The target was a PIN domain-containing protein from Chloroflexota, and the sequence used may represent a single domain of it. The site was a mostly helical surface with adjoining loops, presenting glutamates and histidines among hydrophobic side chains. The binder was a 125-residue nanobody.

Target sequence: MMRIDVALEGVARLGVDSAPFIYYIEEHPTYLAHVAPVFLAADTAQIELVTSTITVSEVLIHPLRLGADHLRDEYLDLFLNSANLEIQSIDIDVAQRAAALRVAHNIRLPDALQIGAALHAGCTAFLTNDRQLSRVNDLRVLIVDDFDPV

Starting nanobody sequence: QVQLVETGGGLVQAGGSLRLSCAASGRTKRFVAMAWFRQAPGTEREFVALIFVNGDANYADSVKGRFVISRDNDKNMAYLQMNSLKSEDTAIYYCGASRSARADLLLDPDGYLYWGQGTQVTVSS

Predicted starting complex, target first:
């Protein structure tokens, strides 16, 4: 297995699922070390990250339920203030792409919207830890668990 | 960086009580979850109790009704009140802390990045 920063050579725009943000912000004991190079590459302008407004909702549910205000604020700071992170809206073009992805690959609609947003924004790769998404071939799907940690 | 320090362990007779404290210090101010685990010689760390920043608590079946977990968010402290102690409660008690809001990960020791060094609790017959 290689490190993810090696696998991303030549990738200018990377779509990112919800789980990598959770691993990074909530400091996952195992996966933080796997995903940290991705966020460093974005911080140093080596890559553009793209995620959708679906991610924003998904990562905030538990912090809001628990009243974990500091954690909520860390997520919002990342989304609103990161220079090389784009939050793609779910518009009619993204919705049409998601429908096609669901028909072609039989994936859940929220996953199809995430990938559709990445494709709409010009991403050539998509980072997730859901192995079921490996069956999508419209772009290169990268599974967090398949890479070596730093 | 982050330090967790447990205090309050000791020797106590069966049926007695102890109160454990865990002080978290460093640049991290408020963990989403704090927990107590315990380990007897020759065993793995086992879950005892977990408390979230909102006060919601979970307990292992073996301690439910006897132990009470609580926290002081302003002081970044967690507490474990242990009542009706039994000899099988003898163990090193470890405080764990996590930034994660993922409850399914937090019943397992692998869900915690930060640990104290432990405090010994010995319950004599």

Residues are numbered sequentially along each chain, without an antibody numbering scheme. All structures and outcomes described here are model predictions that have not been verified by experiment. Each variant carried one mutation and was compared with the parent, the best design up to that point. The model could not place the starting nanobody reliably on the target, so none of its residues had assignable contacts.

The first variant changed nanobody arginine 99, in CDR3, to threonine. The model predicted impaired binding, and the placement remained uncertain. The mutation removed a long, positively charged side chain, but the loss could not be traced to a specific contact.

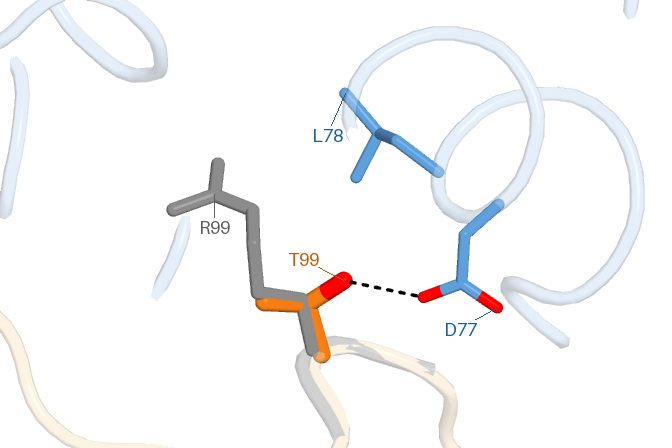
Arginine 99 to threonine near target Asp77 and Leu78, with the parent overlaid on the variant's pose; in the close-ups the old side chain is gray, the new one orange and target residues blue. In every panel, a dashed line is a polar contact in that particular model; the discussion ignores those that don't recur across predictions.

Tyrosine 112, also in CDR3, was changed to lysine. This variant showed reduced predicted binding. An aromatic ring had given way to a flexible, charged chain, and no dependable binding mode emerged to explain the effect.

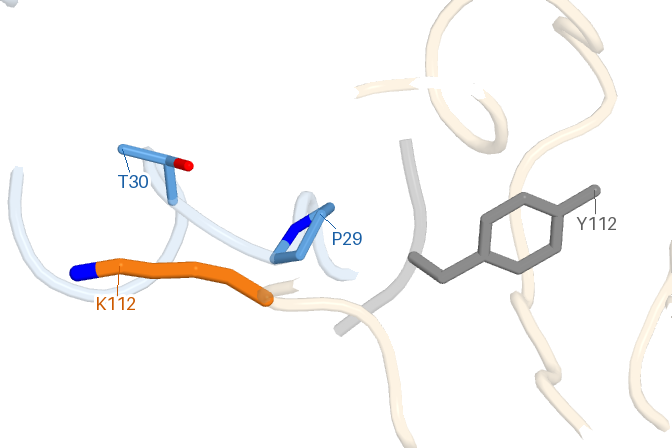
Tyrosine 112 to lysine near target Pro29 and Thr30, with the parent overlaid on the variant's pose.

Serine 100 in CDR3 was changed to leucine. Versus the parent, this variant was probably the weaker binder. Its position on the target was unresolved, leaving open whether the added bulk or the missing hydroxyl mattered.

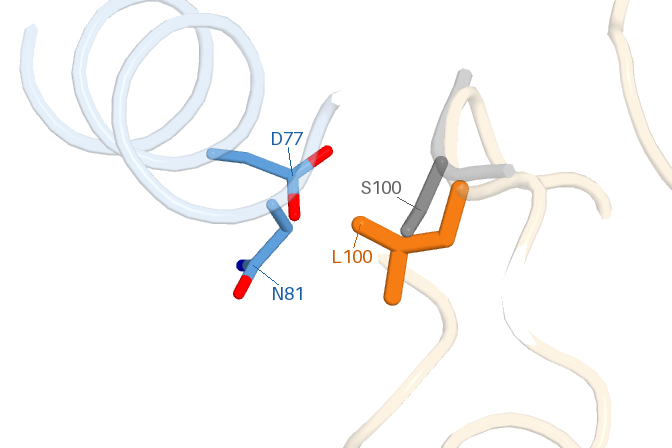
Serine 100 to leucine near target Asp77 and Asn81, with the parent overlaid on the variant's pose.

Valine 53 in CDR2 was changed to tryptophan. Modelled binding was essentially unaltered. The much larger side chain did not settle the nanobody on the target, and valine was retained.

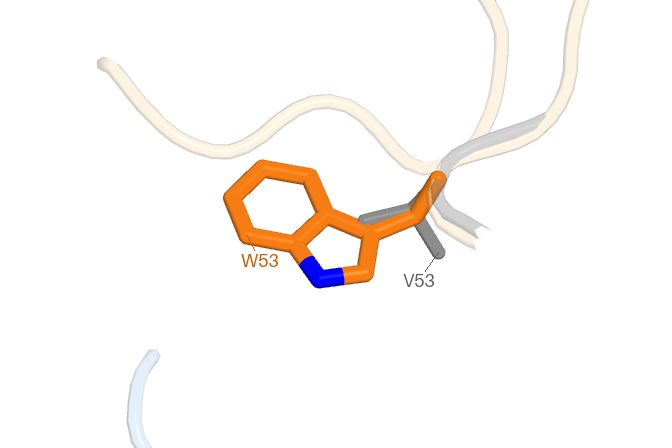
Valine 53 to tryptophan, with the parent overlaid on the variant's pose and no target residue near enough to draw.

Tyrosine 112 was next changed to methionine. The variant showed reduced predicted binding, again without a reliable placement. Since both a charged and a hydrophobic replacement fared worse, the tyrosine itself may have been useful, perhaps in supporting the shape of CDR3.

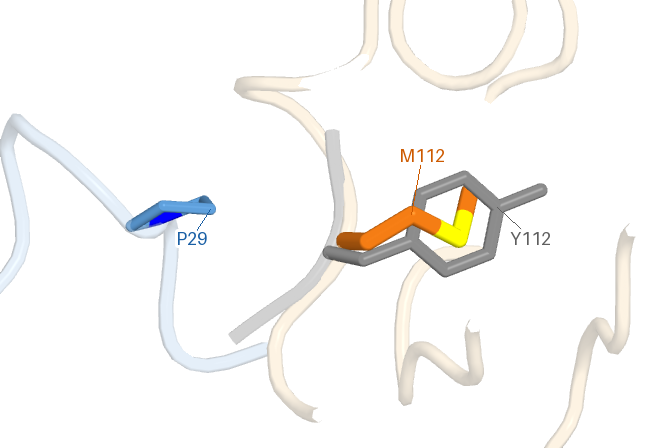
Tyrosine 112 to methionine, with target Pro29.

Phenylalanine 52 in CDR2 was changed to tyrosine. This variant was probably a weaker binder than the parent. The only difference was a hydroxyl on the ring, and the uncertain structure did not reveal why it was unfavorable.

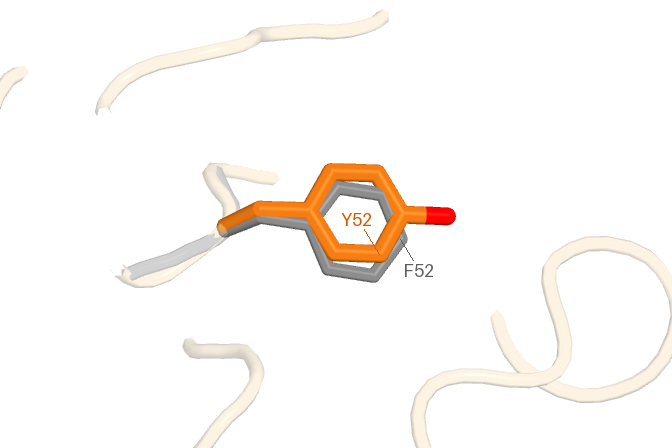
Phenylalanine 52 to tyrosine, with the parent overlaid on the variant's pose and no target residue within drawing range.

Leucine 113 in CDR3 was changed to aspartate. The model indicated impaired binding and gave no trustworthy contacts. Replacing a hydrophobic group with a carboxylate could have been costly near a glutamate-rich surface, although this was only a chemical inference.

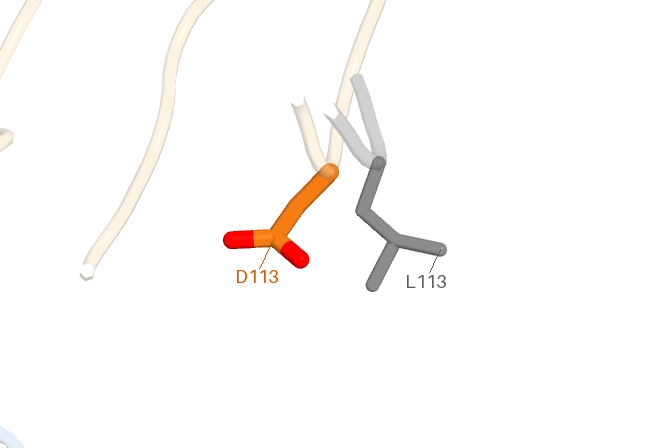
Leucine 113 to aspartate, with the parent overlaid on the variant's pose and no target residue close enough to show.

Alanine 57 in CDR2 was changed to threonine. The variant showed about the same predicted binding, and its placement was still undefined. The starting design remained the parent.

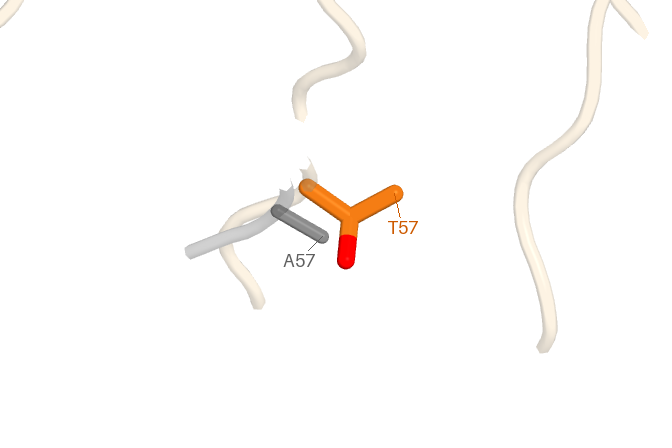
Alanine 57 to threonine, with no target residue near enough to draw.

Arginine 30 in CDR1, likewise without assignable contacts, was changed to lysine. Versus the parent, this variant was probably a far stronger binder. The nanobody now adopted a well-defined position, with Lys30 resting against target His70. Lysine keeps the positive charge but ends in a smaller group, which may have fitted better beside the histidine ring, although one contact hardly explained so large a change. The Lys30 variant became the parent.

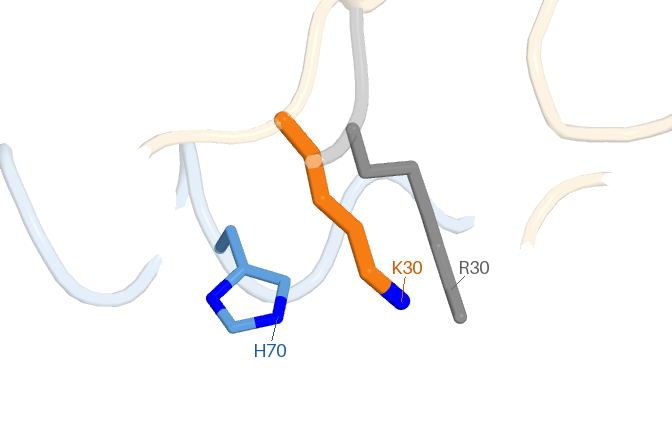
Arginine 30 to lysine, with target His70.

Tyrosine 114 in CDR3, which formed a hydrogen bond to target Glu27 in this parent, was changed to phenylalanine. The model predicted impaired binding. Phe114 only grazed Glu27. Because the mutation removed just the hydroxyl, the missing hydrogen bond was the likely cause.

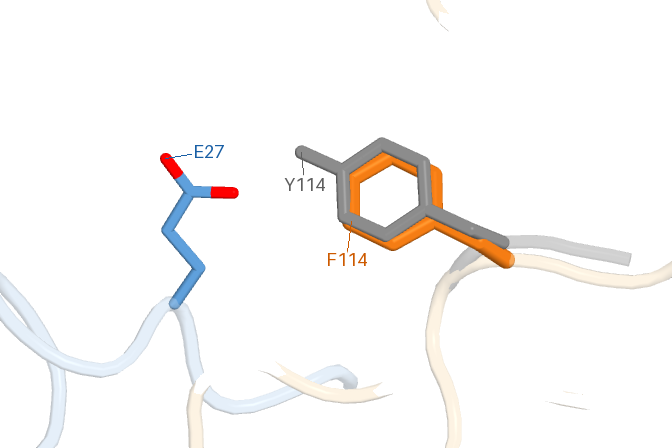
Tyrosine 114 to phenylalanine, with target Glu27.

Aspartate 56 in CDR2, which made marginal contact with target Leu66, was changed to threonine. The variant showed essentially unchanged predicted binding. Thr56 had no persistent contact with the target, suggesting that this peripheral position contributed little. The parent kept its aspartate.

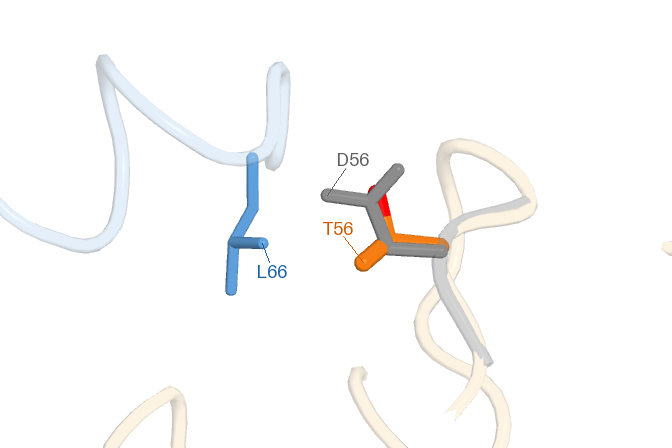
Aspartate 56 to threonine, with target Leu66.

Arginine 99 was changed to methionine. In the parent, the arginine formed a hydrogen bond to the backbone of target Ile25, lay against Glu26 and Glu27, and made salt bridges with Glu27 and Glu74. The variant was probably a far weaker binder, and the model could no longer place it reliably. Methionine offers length but neither positive charge nor a hydrogen-bond donor. Together with the earlier threonine result, this suggested that the acidic patch required a long, cationic partner.

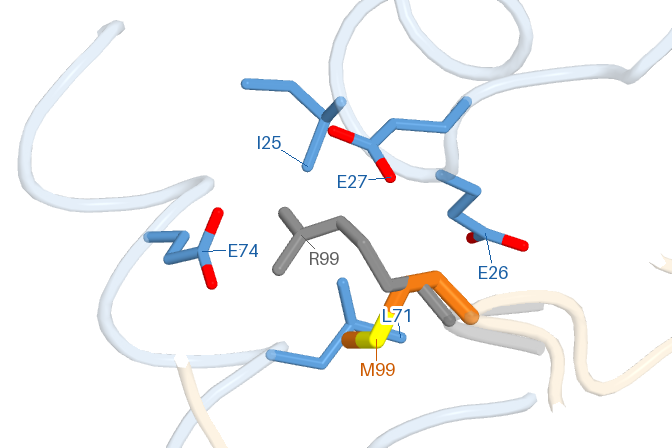
Arginine 99 to methionine among target Ile25, Glu26, Glu27, Leu71 and Glu74, with the variant overlaid on the parent's pose.

Serine 100, hydrogen-bonded to target Glu26, was changed to valine. Modelled binding was severely impaired, and the defined binding mode disappeared. Valine, like the leucine tried earlier, is larger than serine and nonpolar. Either residue may have crowded the loop or presented an unsuitable surface to the glutamate.

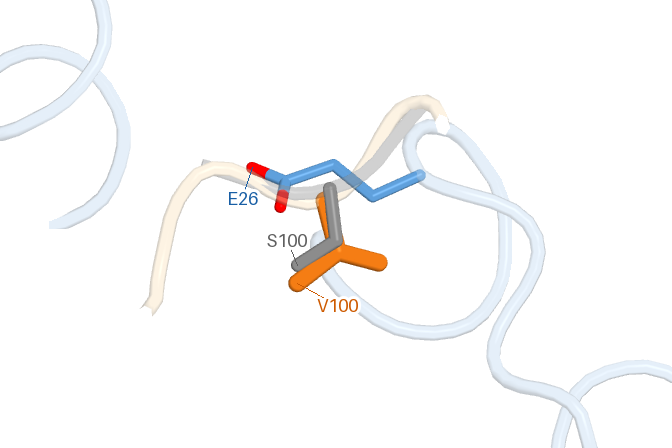
Serine 100 to valine beside target Glu26, with the variant overlaid on the parent's pose.

Asparagine 54 in CDR2, which lay against target Leu66, was changed to aspartate. The variant showed greatly reduced predicted binding and lost its reliable placement. The two residues are nearly identical in shape, so the cost may have come from holding a charge against a hydrophobic side chain, or from losing the amide as a hydrogen-bond donor.

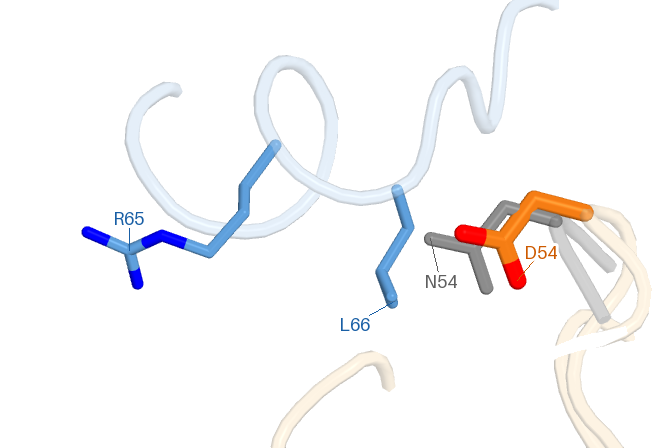
Asparagine 54 to aspartate, with target Arg65 and Leu66.

Glycine 111 in CDR3, in slight contact with target Pro29, was changed to aspartate. Versus the parent, this variant was probably much the weaker binder, and its position became uncertain. So light a contact did not account for the loss. Glycine may have allowed a backbone conformation that the loop needed, or the new carboxylate may have been repelled by the acidic site.

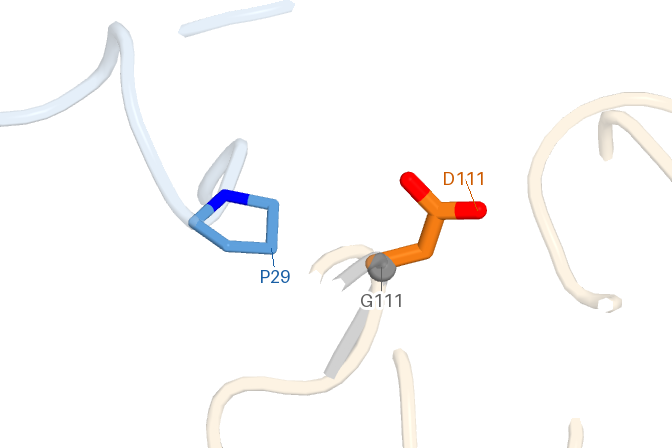
Glycine 111 to aspartate near target Pro29, with the variant overlaid on the parent's pose.

Arginine 102 in CDR3 was changed to tyrosine. The arginine had contacted target Ile22 and His62 and formed a salt bridge with Glu26. The model predicted greatly improved binding. Tyr102 lay against all three residues, while the salt bridge and the hydrogen bond from nanobody Ser100 to Glu26 were both lost. A broad, rigid ring probably covered this partly hydrophobic surface well enough to outweigh those losses. The result also suggested that the penalty for valine at position 100 involved more than a missing hydrogen bond. The design carrying Lys30 and Tyr102 became the parent.

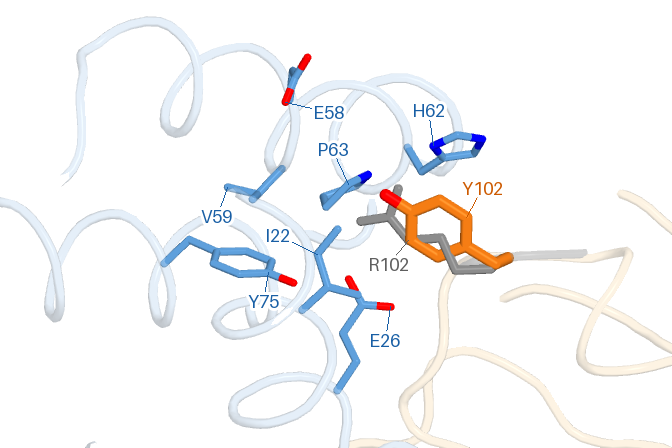
Arginine 102 to tyrosine among target Ile22, Glu26, Glu58, Val59, His62, Pro63 and Tyr75.

Tyrosine 102, with its contacts to target Ile22, Glu26 and His62, was then changed to isoleucine. The variant showed reduced predicted binding. Ile102 made only glancing contact with the same residues, and the return of the Ser100 hydrogen bond to Glu26 did not compensate. Hydrophobicity alone therefore appeared insufficient, and the position probably needed the reach and flat face of the ring.

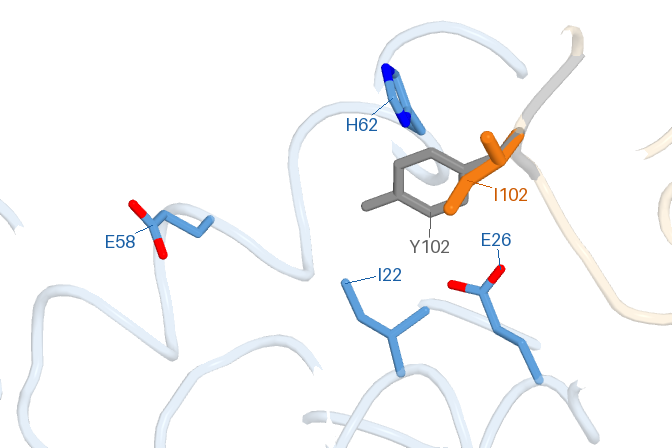
Tyrosine 102 to isoleucine, with target Ile22, Glu26, Glu58 and His62.

Valine 32 in CDR1, which rested against target Leu71, was changed to threonine. Versus the parent, this variant was probably the stronger binder. Thr32 preserved the Leu71 contact and added both close contact and a hydrogen bond with His70. Threonine resembles valine in shape but has a hydroxyl in place of one methyl group, which likely suited the boundary between a leucine and a polar histidine. The mutation was retained.

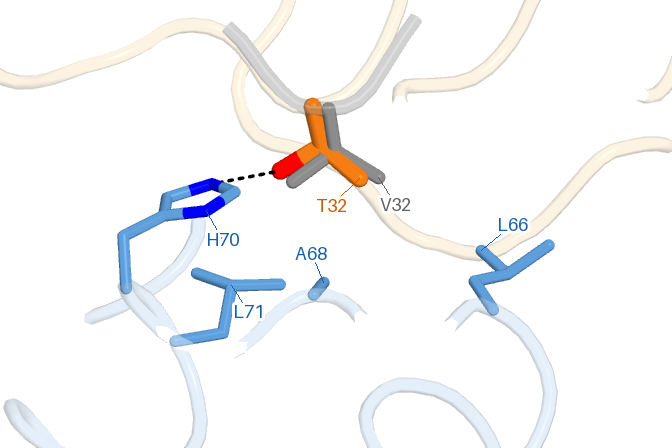
Valine 32 to threonine, with target Leu66, Ala68, His70 and Leu71.

The best design overall combined arginine 30 to lysine, valine 32 to threonine and arginine 102 to tyrosine. It was predicted to bind far better than the starting nanobody, through an interface modelled with confidence.

Final nanobody sequence: QVQLVETGGGLVQAGGSLRLSCAASGRTKKFTAMAWFRQAPGTEREFVALIFVNGDANYADSVKGRFVISRDNDKNMAYLQMNSLKSEDTAIYYCGASRSAYADLLLDPDGYLYWGQGTQVTVSS

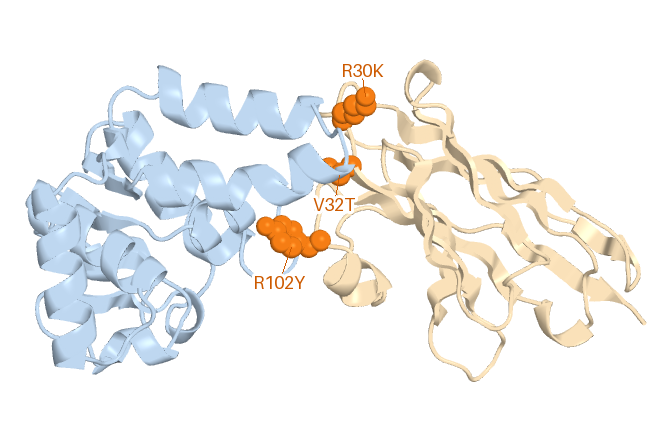
The final complex, with the target in pale blue, the nanobody in pale orange and the side chains that differ from the start as orange spheres.

Overall, the predictions favored a binder that met the target's glutamates with positive charge and hydrogen-bond donors, mainly from CDR3. In the final model, nanobody Arg99 bonded to the backbone of target Ile25, contacted Glu26 and Glu27, and formed a salt bridge with Glu74. The Tyr114 hydroxyl engaged Glu27, and the Ala101 backbone engaged Glu26. Beside these polar contacts, the model preferred an aromatic ring at position 102 to cover target Ile22, Glu26 and His62, and a hydrophobic Leu113 against Glu27 and Pro29.

Around target His70 and Leu71, the predictions favored lysine at nanobody position 30 and a small, hydroxyl-bearing threonine at position 32. CDR2 completed the interface with uncharged side chains, Phe52 and Asn54 against target Leu66 and Val53 against Ala68 and His70. The changes to avoid, according to the model, were aspartate at nanobody positions 54, 111 or 113, loss of the arginine at 99, larger nonpolar residues at 100, isoleucine in place of the ring at 102, and removal of the hydroxyl at 114. Tyrosine at 52 and lysine or methionine at 112 were also disfavored, though only in a design whose placement was uncertain.